User: The target is Coil containing protein, from unclassified Zobellviridae.

Target sequence: MASPRYSKAKGREFQNQVRDAVRAHLGRSIREDDVTTAVMGESGVDIKLSPHARDLFPFSLECKRVERLSLFEAYQQSCDNHYENTIPAVVWRRNNKKTLICMSLDDFLEYIKELR

Starting minibinder sequence: SEAEEVAREAEELIREAREIRQEVRARYRRSTSSEEVREEARRELYASRQLVILLAELVRDGAPPEAVKRVMKALKRGVRVLRKLLRRLR

Co-folded model of the target and the binder:
Amino acid sequence: MASPRYSKAKGREFQNQVRDAVRAHLGRSIREDDVTTAVMGESGVDIKLSPHARDLFPFSLECKRVERLSLFEAYQQSCDNHYENTIPAVVWRRNNKKTLICMSLDDFLEYIKELR
Amino acid sequence: SEAEEVAREAEELIREAREIRQEVRARYRRSTSSEEVREEARRELYASRQLVILLAELVRDGAPPEAVKRVMKALKRGVRVLRKLLRRLR
Repeated sequence: MASPRYSKAKGREFQNQVRDAVRAHLGRSIREDDVTTAVMGESGVDIKLSPHARDLFPFSLECKRVERLSLFEAYQQSCDNHYENTIPAVVWRRNNKKTLICMSLDDFLEYIKELR
Repeated sequence: SEAEEVAREAEELIREAREIRQEVRARYRRSTSSEEVREEARRELYASRQLVILLAELVRDGAPPEAVKRVMKALKRGVRVLRKLLRRLR
């Protein structure tokens, strides 16, 4: 059974991995302070975005590093914390599995239209 | 210097573009306008996003003022179109 300390460390590590993936996606169009992780216990989104970053990557991410996920509860957290005019989404990782992203179907379909 | 002034102007334009893009996106999500108008808004939001990315990269990389000004001109046109679209979105 994983200790609370081990679980918190895995959660923080995952948030940093997601931050780094978003930074890599935006590349040289942003600086590192445009995309940061929230401080432990801080309210709001897990992946903090500057106004510039939100314009280019309009997603408010809730990061979950757990083997079992209450998906709709996590999605509601993303909704409660999201920046105005962004898509709330959950980013979920289990051991030895691909990282998944979950958002509402309507938001996904509308975003795909914006990409062409 | 010219390079420094152009870079500052570019950053200001990026901020202006961000603001109008945010307004258009917000109005778009609530809009009951025709699919034609909505499609036009999507096209302009996408095109302006690519110009913001390119301009931010050029400024970050210290590109020649001539190259920065060309992209700024294109983005300024995009901003004007977005402002017109904002009024057309219902």

Model: All structures and binding effects discussed here are computed, not measured.

User: Would R60→E likely compromise the binder's hold on the target?

Model: Yes, it likely would. The mutation reverses a charge on the binder's second helix. Neither this candidate nor the start can be placed reliably on the target, so no contacts explain the difference. The start remains the incumbent, the best design so far.

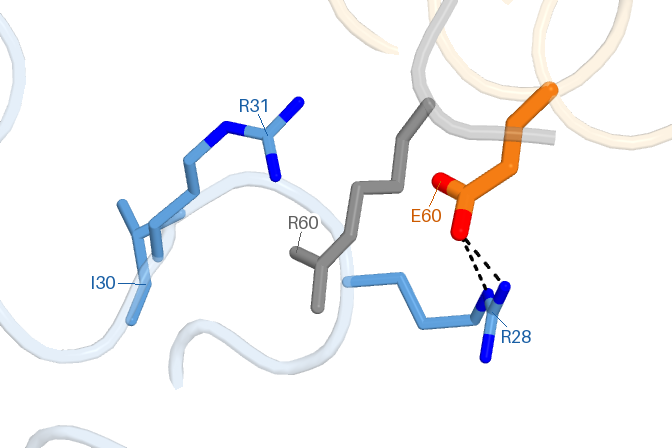
R60→E is shown with the old side chain in gray, the new one in orange, and target R28, I30 and R31 in blue. In every panel, a dashed line is a polar contact in that particular model; the discussion ignores those that don't recur across predictions.

User: Is the R18→N candidate a weaker or stronger partner for the target?

Model: Much stronger, it appears. The binder now has a well-defined modelled position, with N18 on its first helix hydrogen bonding to and packing against target H52 and D55. A short amide probably fits where the long arginine cannot. This candidate becomes the incumbent.

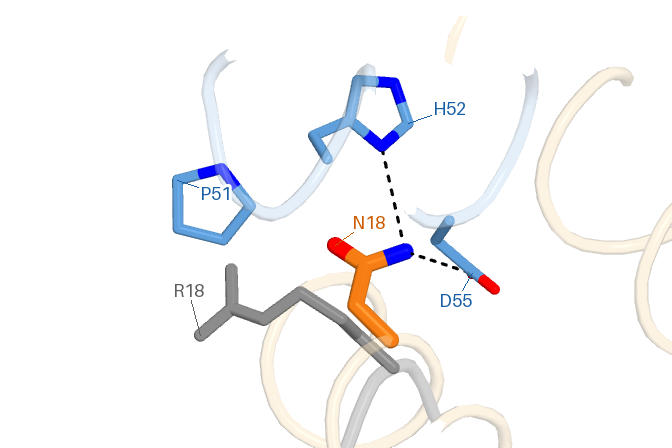
R18→N is shown with target P51, H52 and D55.

User: Does N18→S leave binding unchanged?

Model: No, predicted binding goes down. Serine keeps the contacts with target D55 but loses those with H52, probably because it is too short to span both. A new hydrogen bond from binder Q22 to the backbone of target P51 does not compensate.

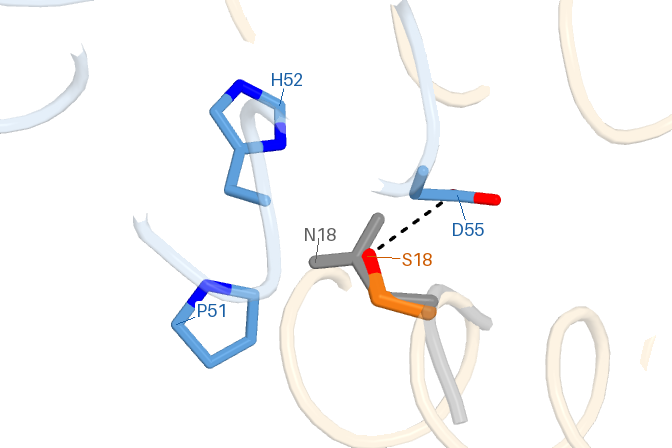
N18→S appears beside target P51, H52 and D55.

User: Is binding diminished in the R25→E candidate?

Model: Yes, it is predicted to be greatly diminished. R25, on the binder's first helix, forms salt bridges with target D55 and E114. Glutamate would presumably repel both, and the candidate has no dependable placement.

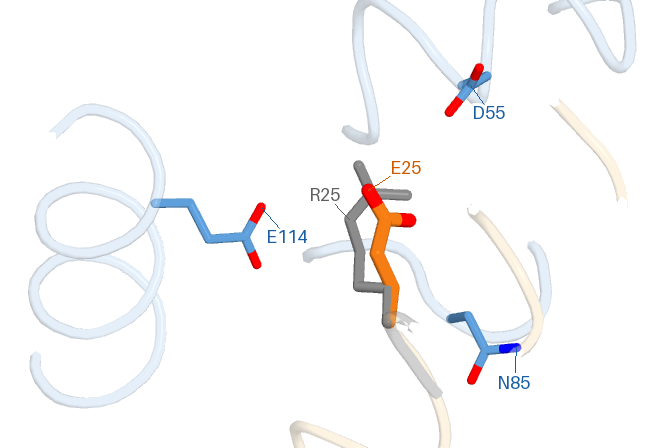
R25→E is overlaid on the incumbent's pose, with target D55, N85 and E114.

User: Would R29→E + D61→S bind better or worse than the incumbent?

Model: Far worse, by prediction. In the incumbent, binder R29 has no lasting target contact, while D61 forms a salt bridge with target R28. With both changed, the bound arrangement becomes uncertain. Losing that bridge may matter, but the two effects cannot be separated.

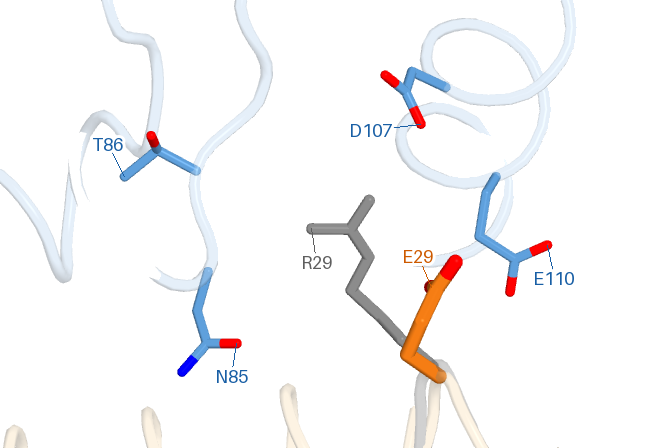
R29→E is overlaid on the incumbent's pose, with target N85, T86, D107 and E110.

User: Would R29→Y likely compromise the binder's hold?

Model: Yes, the hold probably loosens. Unlike the arginine, tyrosine finds a steady partner, hydrogen bonding to target D107. Binder R21 also gains a hydrogen bond to the backbone of target D55, and binder L45 meets target E114. These added contacts do not explain the decline.

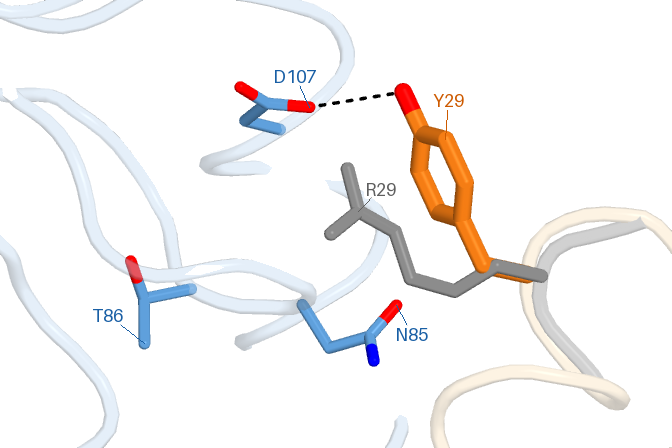
R29→Y is drawn with target N85, T86 and D107.

User: Is the Q22→R candidate a weaker or stronger partner?

Model: Much weaker, the predictions suggest. Q22, on the binder's first helix, only grazes target E84 and N85, yet arginine there leaves no clear binding mode. The site may not accommodate so large a polar group, though those faint contacts cannot establish that.

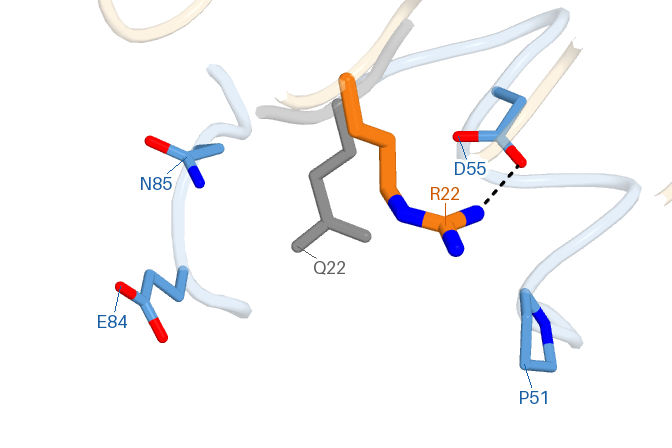
Q22→R is shown among target P51, D55, E84 and N85.

User: Does E57→R leave binding unchanged?

Model: No, computed binding falls sharply. E57, on the binder's second helix, rests against target R28 and S29. The mutation would bring a positive charge next to that target arginine, and repulsion may be why the candidate cannot be placed reliably.

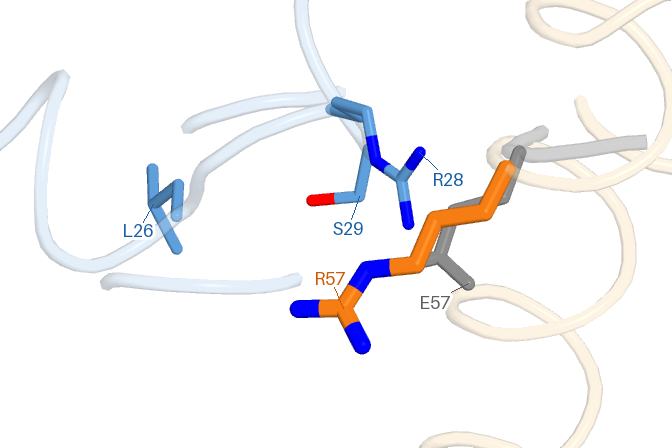
E57→R appears with target L26, R28 and S29.

User: Is binding diminished with Q22→H?

Model: Yes, the expected loss is large. Where glutamine brushes target E84 and N85, histidine packs against N85 and makes a backbone hydrogen bond with it. The closer contact leaves the loss unexplained. The incumbent still carries R18→N alone.

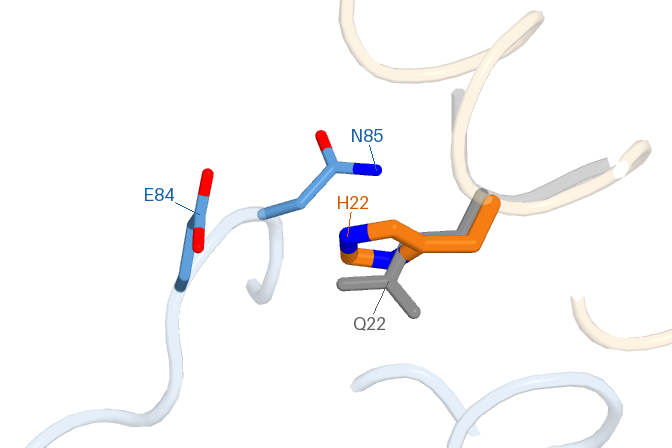
Q22→H is drawn beside target E84 and N85.

User: Would R60→Y bind better or worse than the incumbent?

Model: Better, as modelled. The arginine lies against target R28 and hydrogen bonds to the backbone of I30, whereas tyrosine lies against target R31. Binder Y46 also loses contact with target R116. The aromatic ring may offer this arginine-rich loop a broad surface without adding positive charge. R60→Y is carried forward.

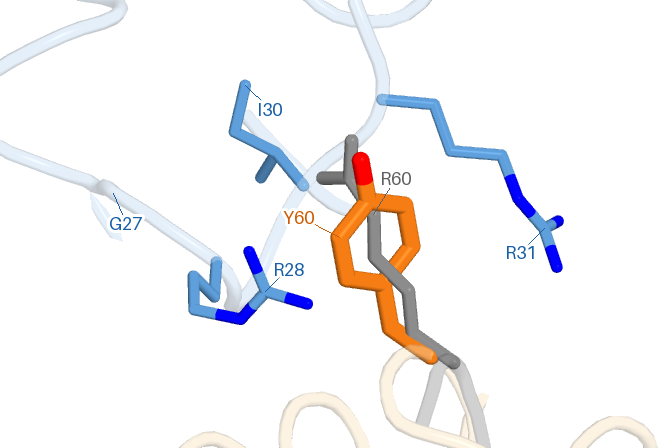
R60→Y is shown with target G27, R28, I30 and R31.

User: Would N18→Q likely compromise the hold?

Model: Yes, that is likely. Glutamine touches target P51 and D55 but loses asparagine's hydrogen bonds to H52 and D55. New links from binder R21 to the target D55 backbone and from binder R42 to target E110 do not make up for it. With serine also falling short, the site seems to need a polar group at just asparagine's reach.

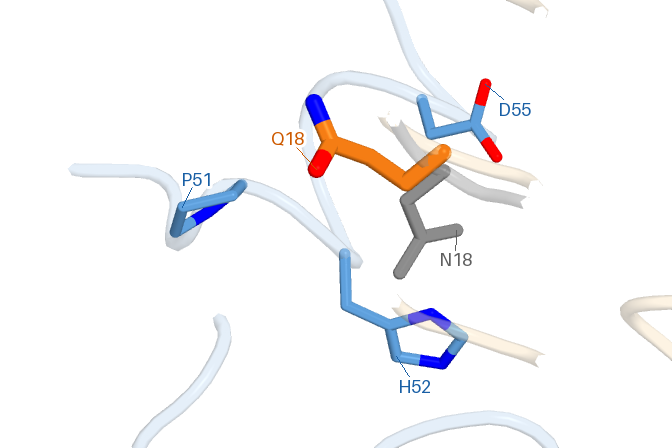
N18→Q appears with target P51, H52 and D55.

User: Is the R49→S candidate a weaker or stronger partner?

Model: Far weaker, according to the prediction. R49, on the binder's second helix, packs against target L56 and hydrogen bonds to its backbone. Serine makes no persistent contact, presumably because it cannot reach across the gap.

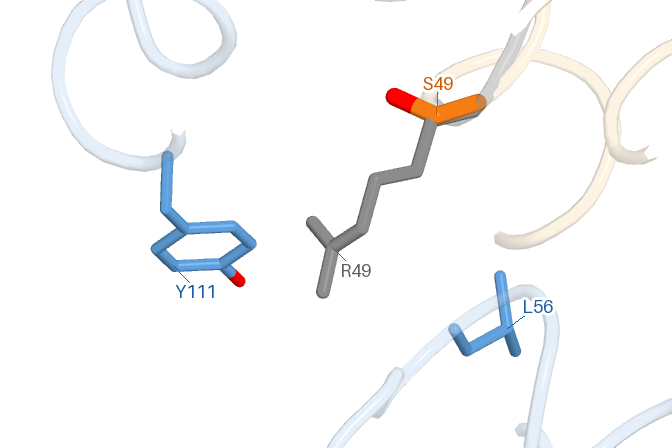
R49→S is drawn with target L56 and Y111.

User: Does A10→G + Q22→I leave binding unchanged?

Model: No, predicted binding goes up. Binder position 10 has no stable target contact either way, while I22 trades glutamine's glancing contacts for packing against target D55. Binder N18 now touches target P51, and binder Y28 and R29 engage target E114 through packing and a salt bridge, respectively. Binder R49 stops packing against target L56. Isoleucine may seat the first helix more snugly, but neither mutation is tested alone. Both join the incumbent.

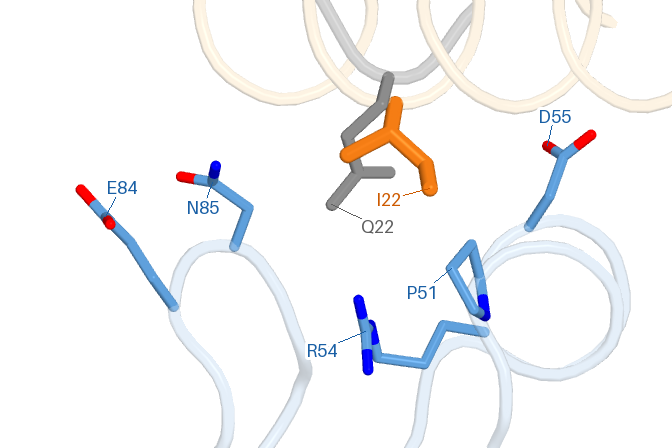
Q22→I is shown among target P51, R54, D55, E84 and N85.

User: Is binding diminished in the R25→V + Y46→Q candidate?

Model: Yes, it is expected to be diminished. Valine gives up the salt bridges to target D55 and E114 and only skims E114. Glutamine replaces tyrosine's packing against target L115 with a hydrogen bond to its backbone. Binder Y28 and R38 also let go of target E110. The lost bridges are a plausible cause, though either mutation could contribute.

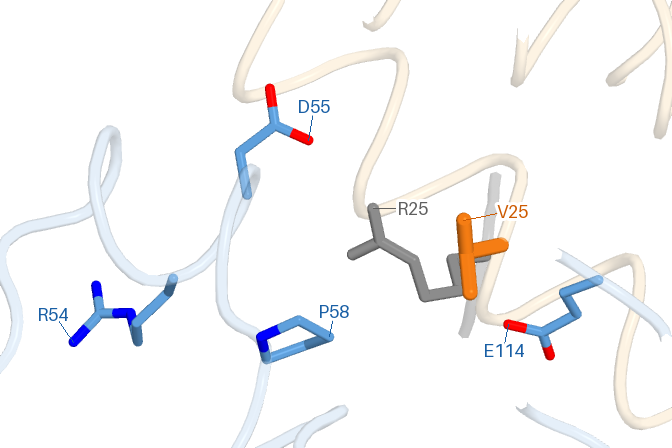
R25→V appears with target R54, D55, P58 and E114.

User: Would V52→F bind better or worse than the incumbent?

Model: Much worse, as computed. V52, on the binder's second helix, sits against target L56. Phenylalanine keeps that contact and also reaches target H52, which loses its contacts with binder I14 and N18. Although the binder gains contacts with target P51 and L56, the bulky ring seems to crowd out more useful partners for H52.

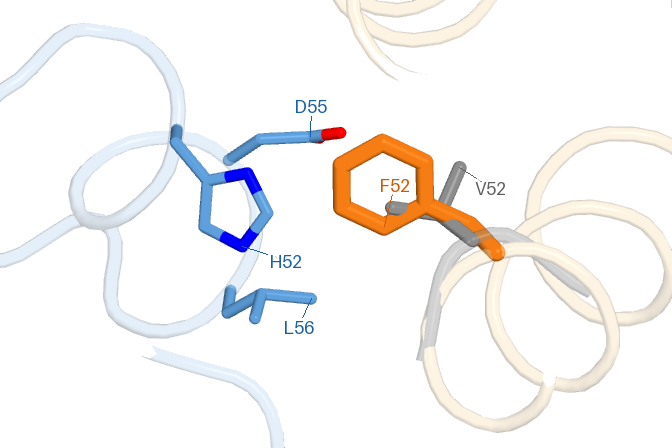
V52→F is drawn with target H52, D55 and L56.

User: Would E57→Q likely compromise the hold?

Model: Unlikely; the hold probably stays about the same. Glutamine loses the salt bridge that E57 makes with target R28 in the current incumbent, but still packs against target R28 and S29. Given the E57→R result, avoiding a positive charge seems more important here than supplying a negative one. The incumbent keeps E57.

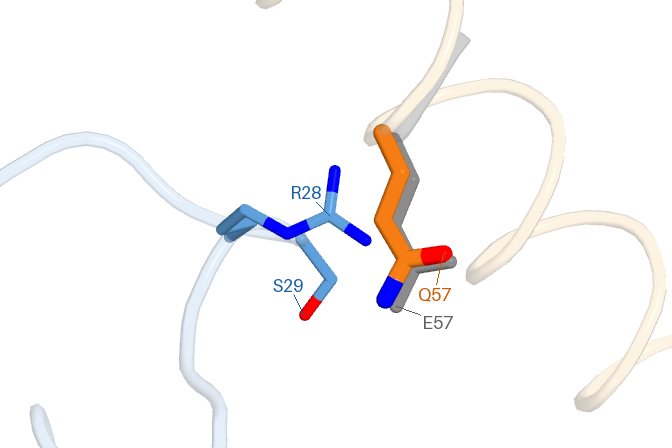
E57→Q is shown beside target R28 and S29.

User: Is the R21→Y + Y60→R candidate a weaker or stronger partner?

Model: Much weaker, it appears from the modelling. In the incumbent, binder R21 forms a salt bridge with target D55, and Y60 covers target S29, I30 and R31. The candidate has no trustworthy bound position. Y60→R undoes an earlier gain, but the share owed to R21→Y is unknown.

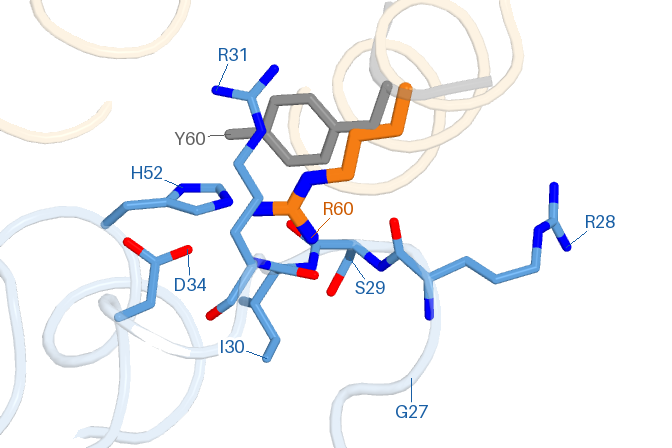
Y60→R is overlaid on the incumbent's pose, with target residues including R28, S29, I30 and R31.

User: Does R38→F leave binding unchanged?

Model: No, modelled binding drops. R38, on the binder's second helix, forms a salt bridge with target E110, whereas phenylalanine finds no regular partner. Binder R25 also loses its bridge to target E114, Y28 its hydrogen bond to target E110, and Y46 its packing against target L115. Binder R49 regains packing against target L56, but the grip on the target's last helix seems to loosen.

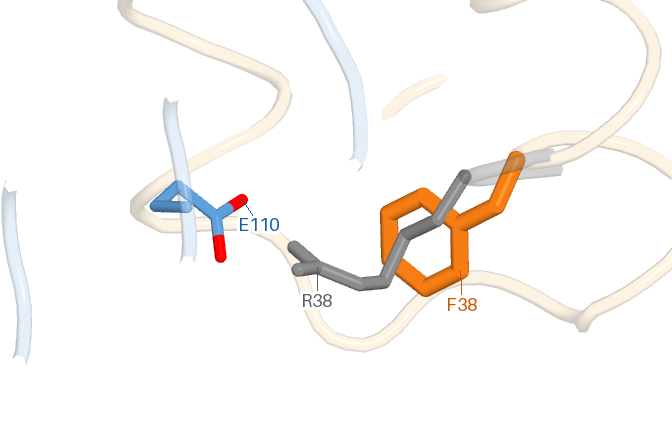
R38→F appears with target E110.

User: Is binding diminished in the Y28→R candidate?

Model: No, it is predicted to be about the same. On the binder's first helix, tyrosine hydrogen bonds to target E110 and packs against E110 and E114; arginine forms salt bridges with both. Binder R38 loses its own bridge to target E110, while binder Y46 gains contact with target R116. The exchanges may cancel out, and the incumbent keeps Y28.

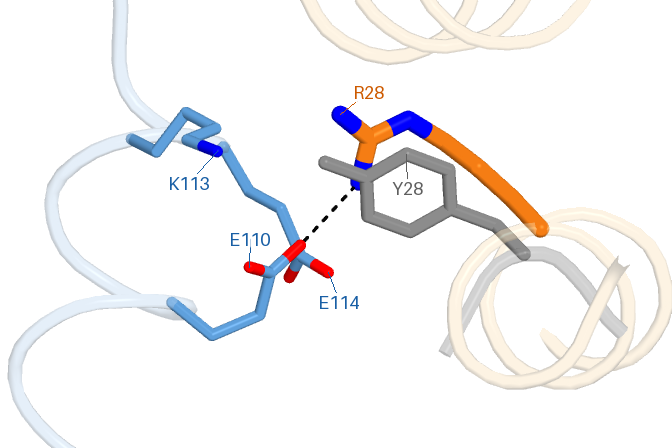
Y28→R is drawn with target E110, K113 and E114.

User: Which design comes out best overall?

Model: The one carrying A10→G + R18→N + Q22→I + R60→Y. It is predicted to bind far better than the start, with a confidently modelled interface.

Its sequence: SEAEEVAREGEELIREANEIRIEVRARYRRSTSSEEVREEARRELYASRQLVILLAELVYDGAPPEAVKRVMKALKRGVRVLRKLLRRLR

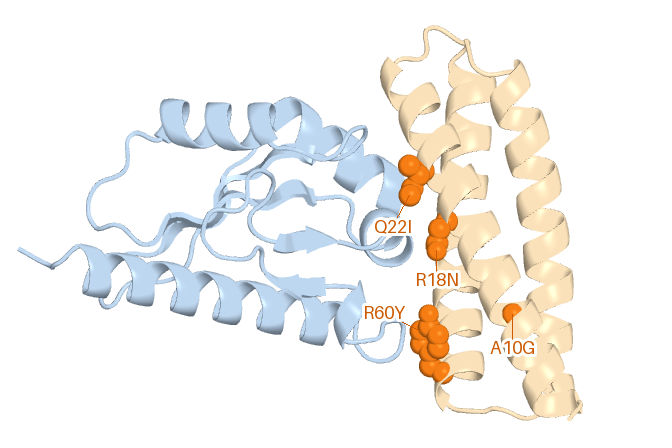
The whole final complex shows the target in pale blue and the binder in pale orange, with side chains that differ from the start as orange spheres.

User: What does this target want from a binder?

Model: On the binder's first helix, the predictions favor asparagine at 18, hydrogen bonding to target H52 and D55, and arginine at 25, bridging target D55 and E114. Binder R21 and R29 add salt bridges to the same acidic pair. Isoleucine is favored at 22, at least alongside G10, and either tyrosine or arginine serves at 28.

On the second helix, they favor arginine at 38 for target E110, with a long arginine at 49 and a small valine at 52 for target L56. Facing the target loop from R28 to R31, they favor tyrosine at 60 and glutamate or glutamine at 57, while binder D61 supplies a salt bridge.

They argue against like charges facing each other at binder positions 25 and 57, a shorter or longer side chain at 18, arginine or histidine at 22, serine at 49, and the aromatic rings tried at 29, 38 and 52. Extra contacts alone do not ensure better predicted binding, especially when they displace those already made with target H52.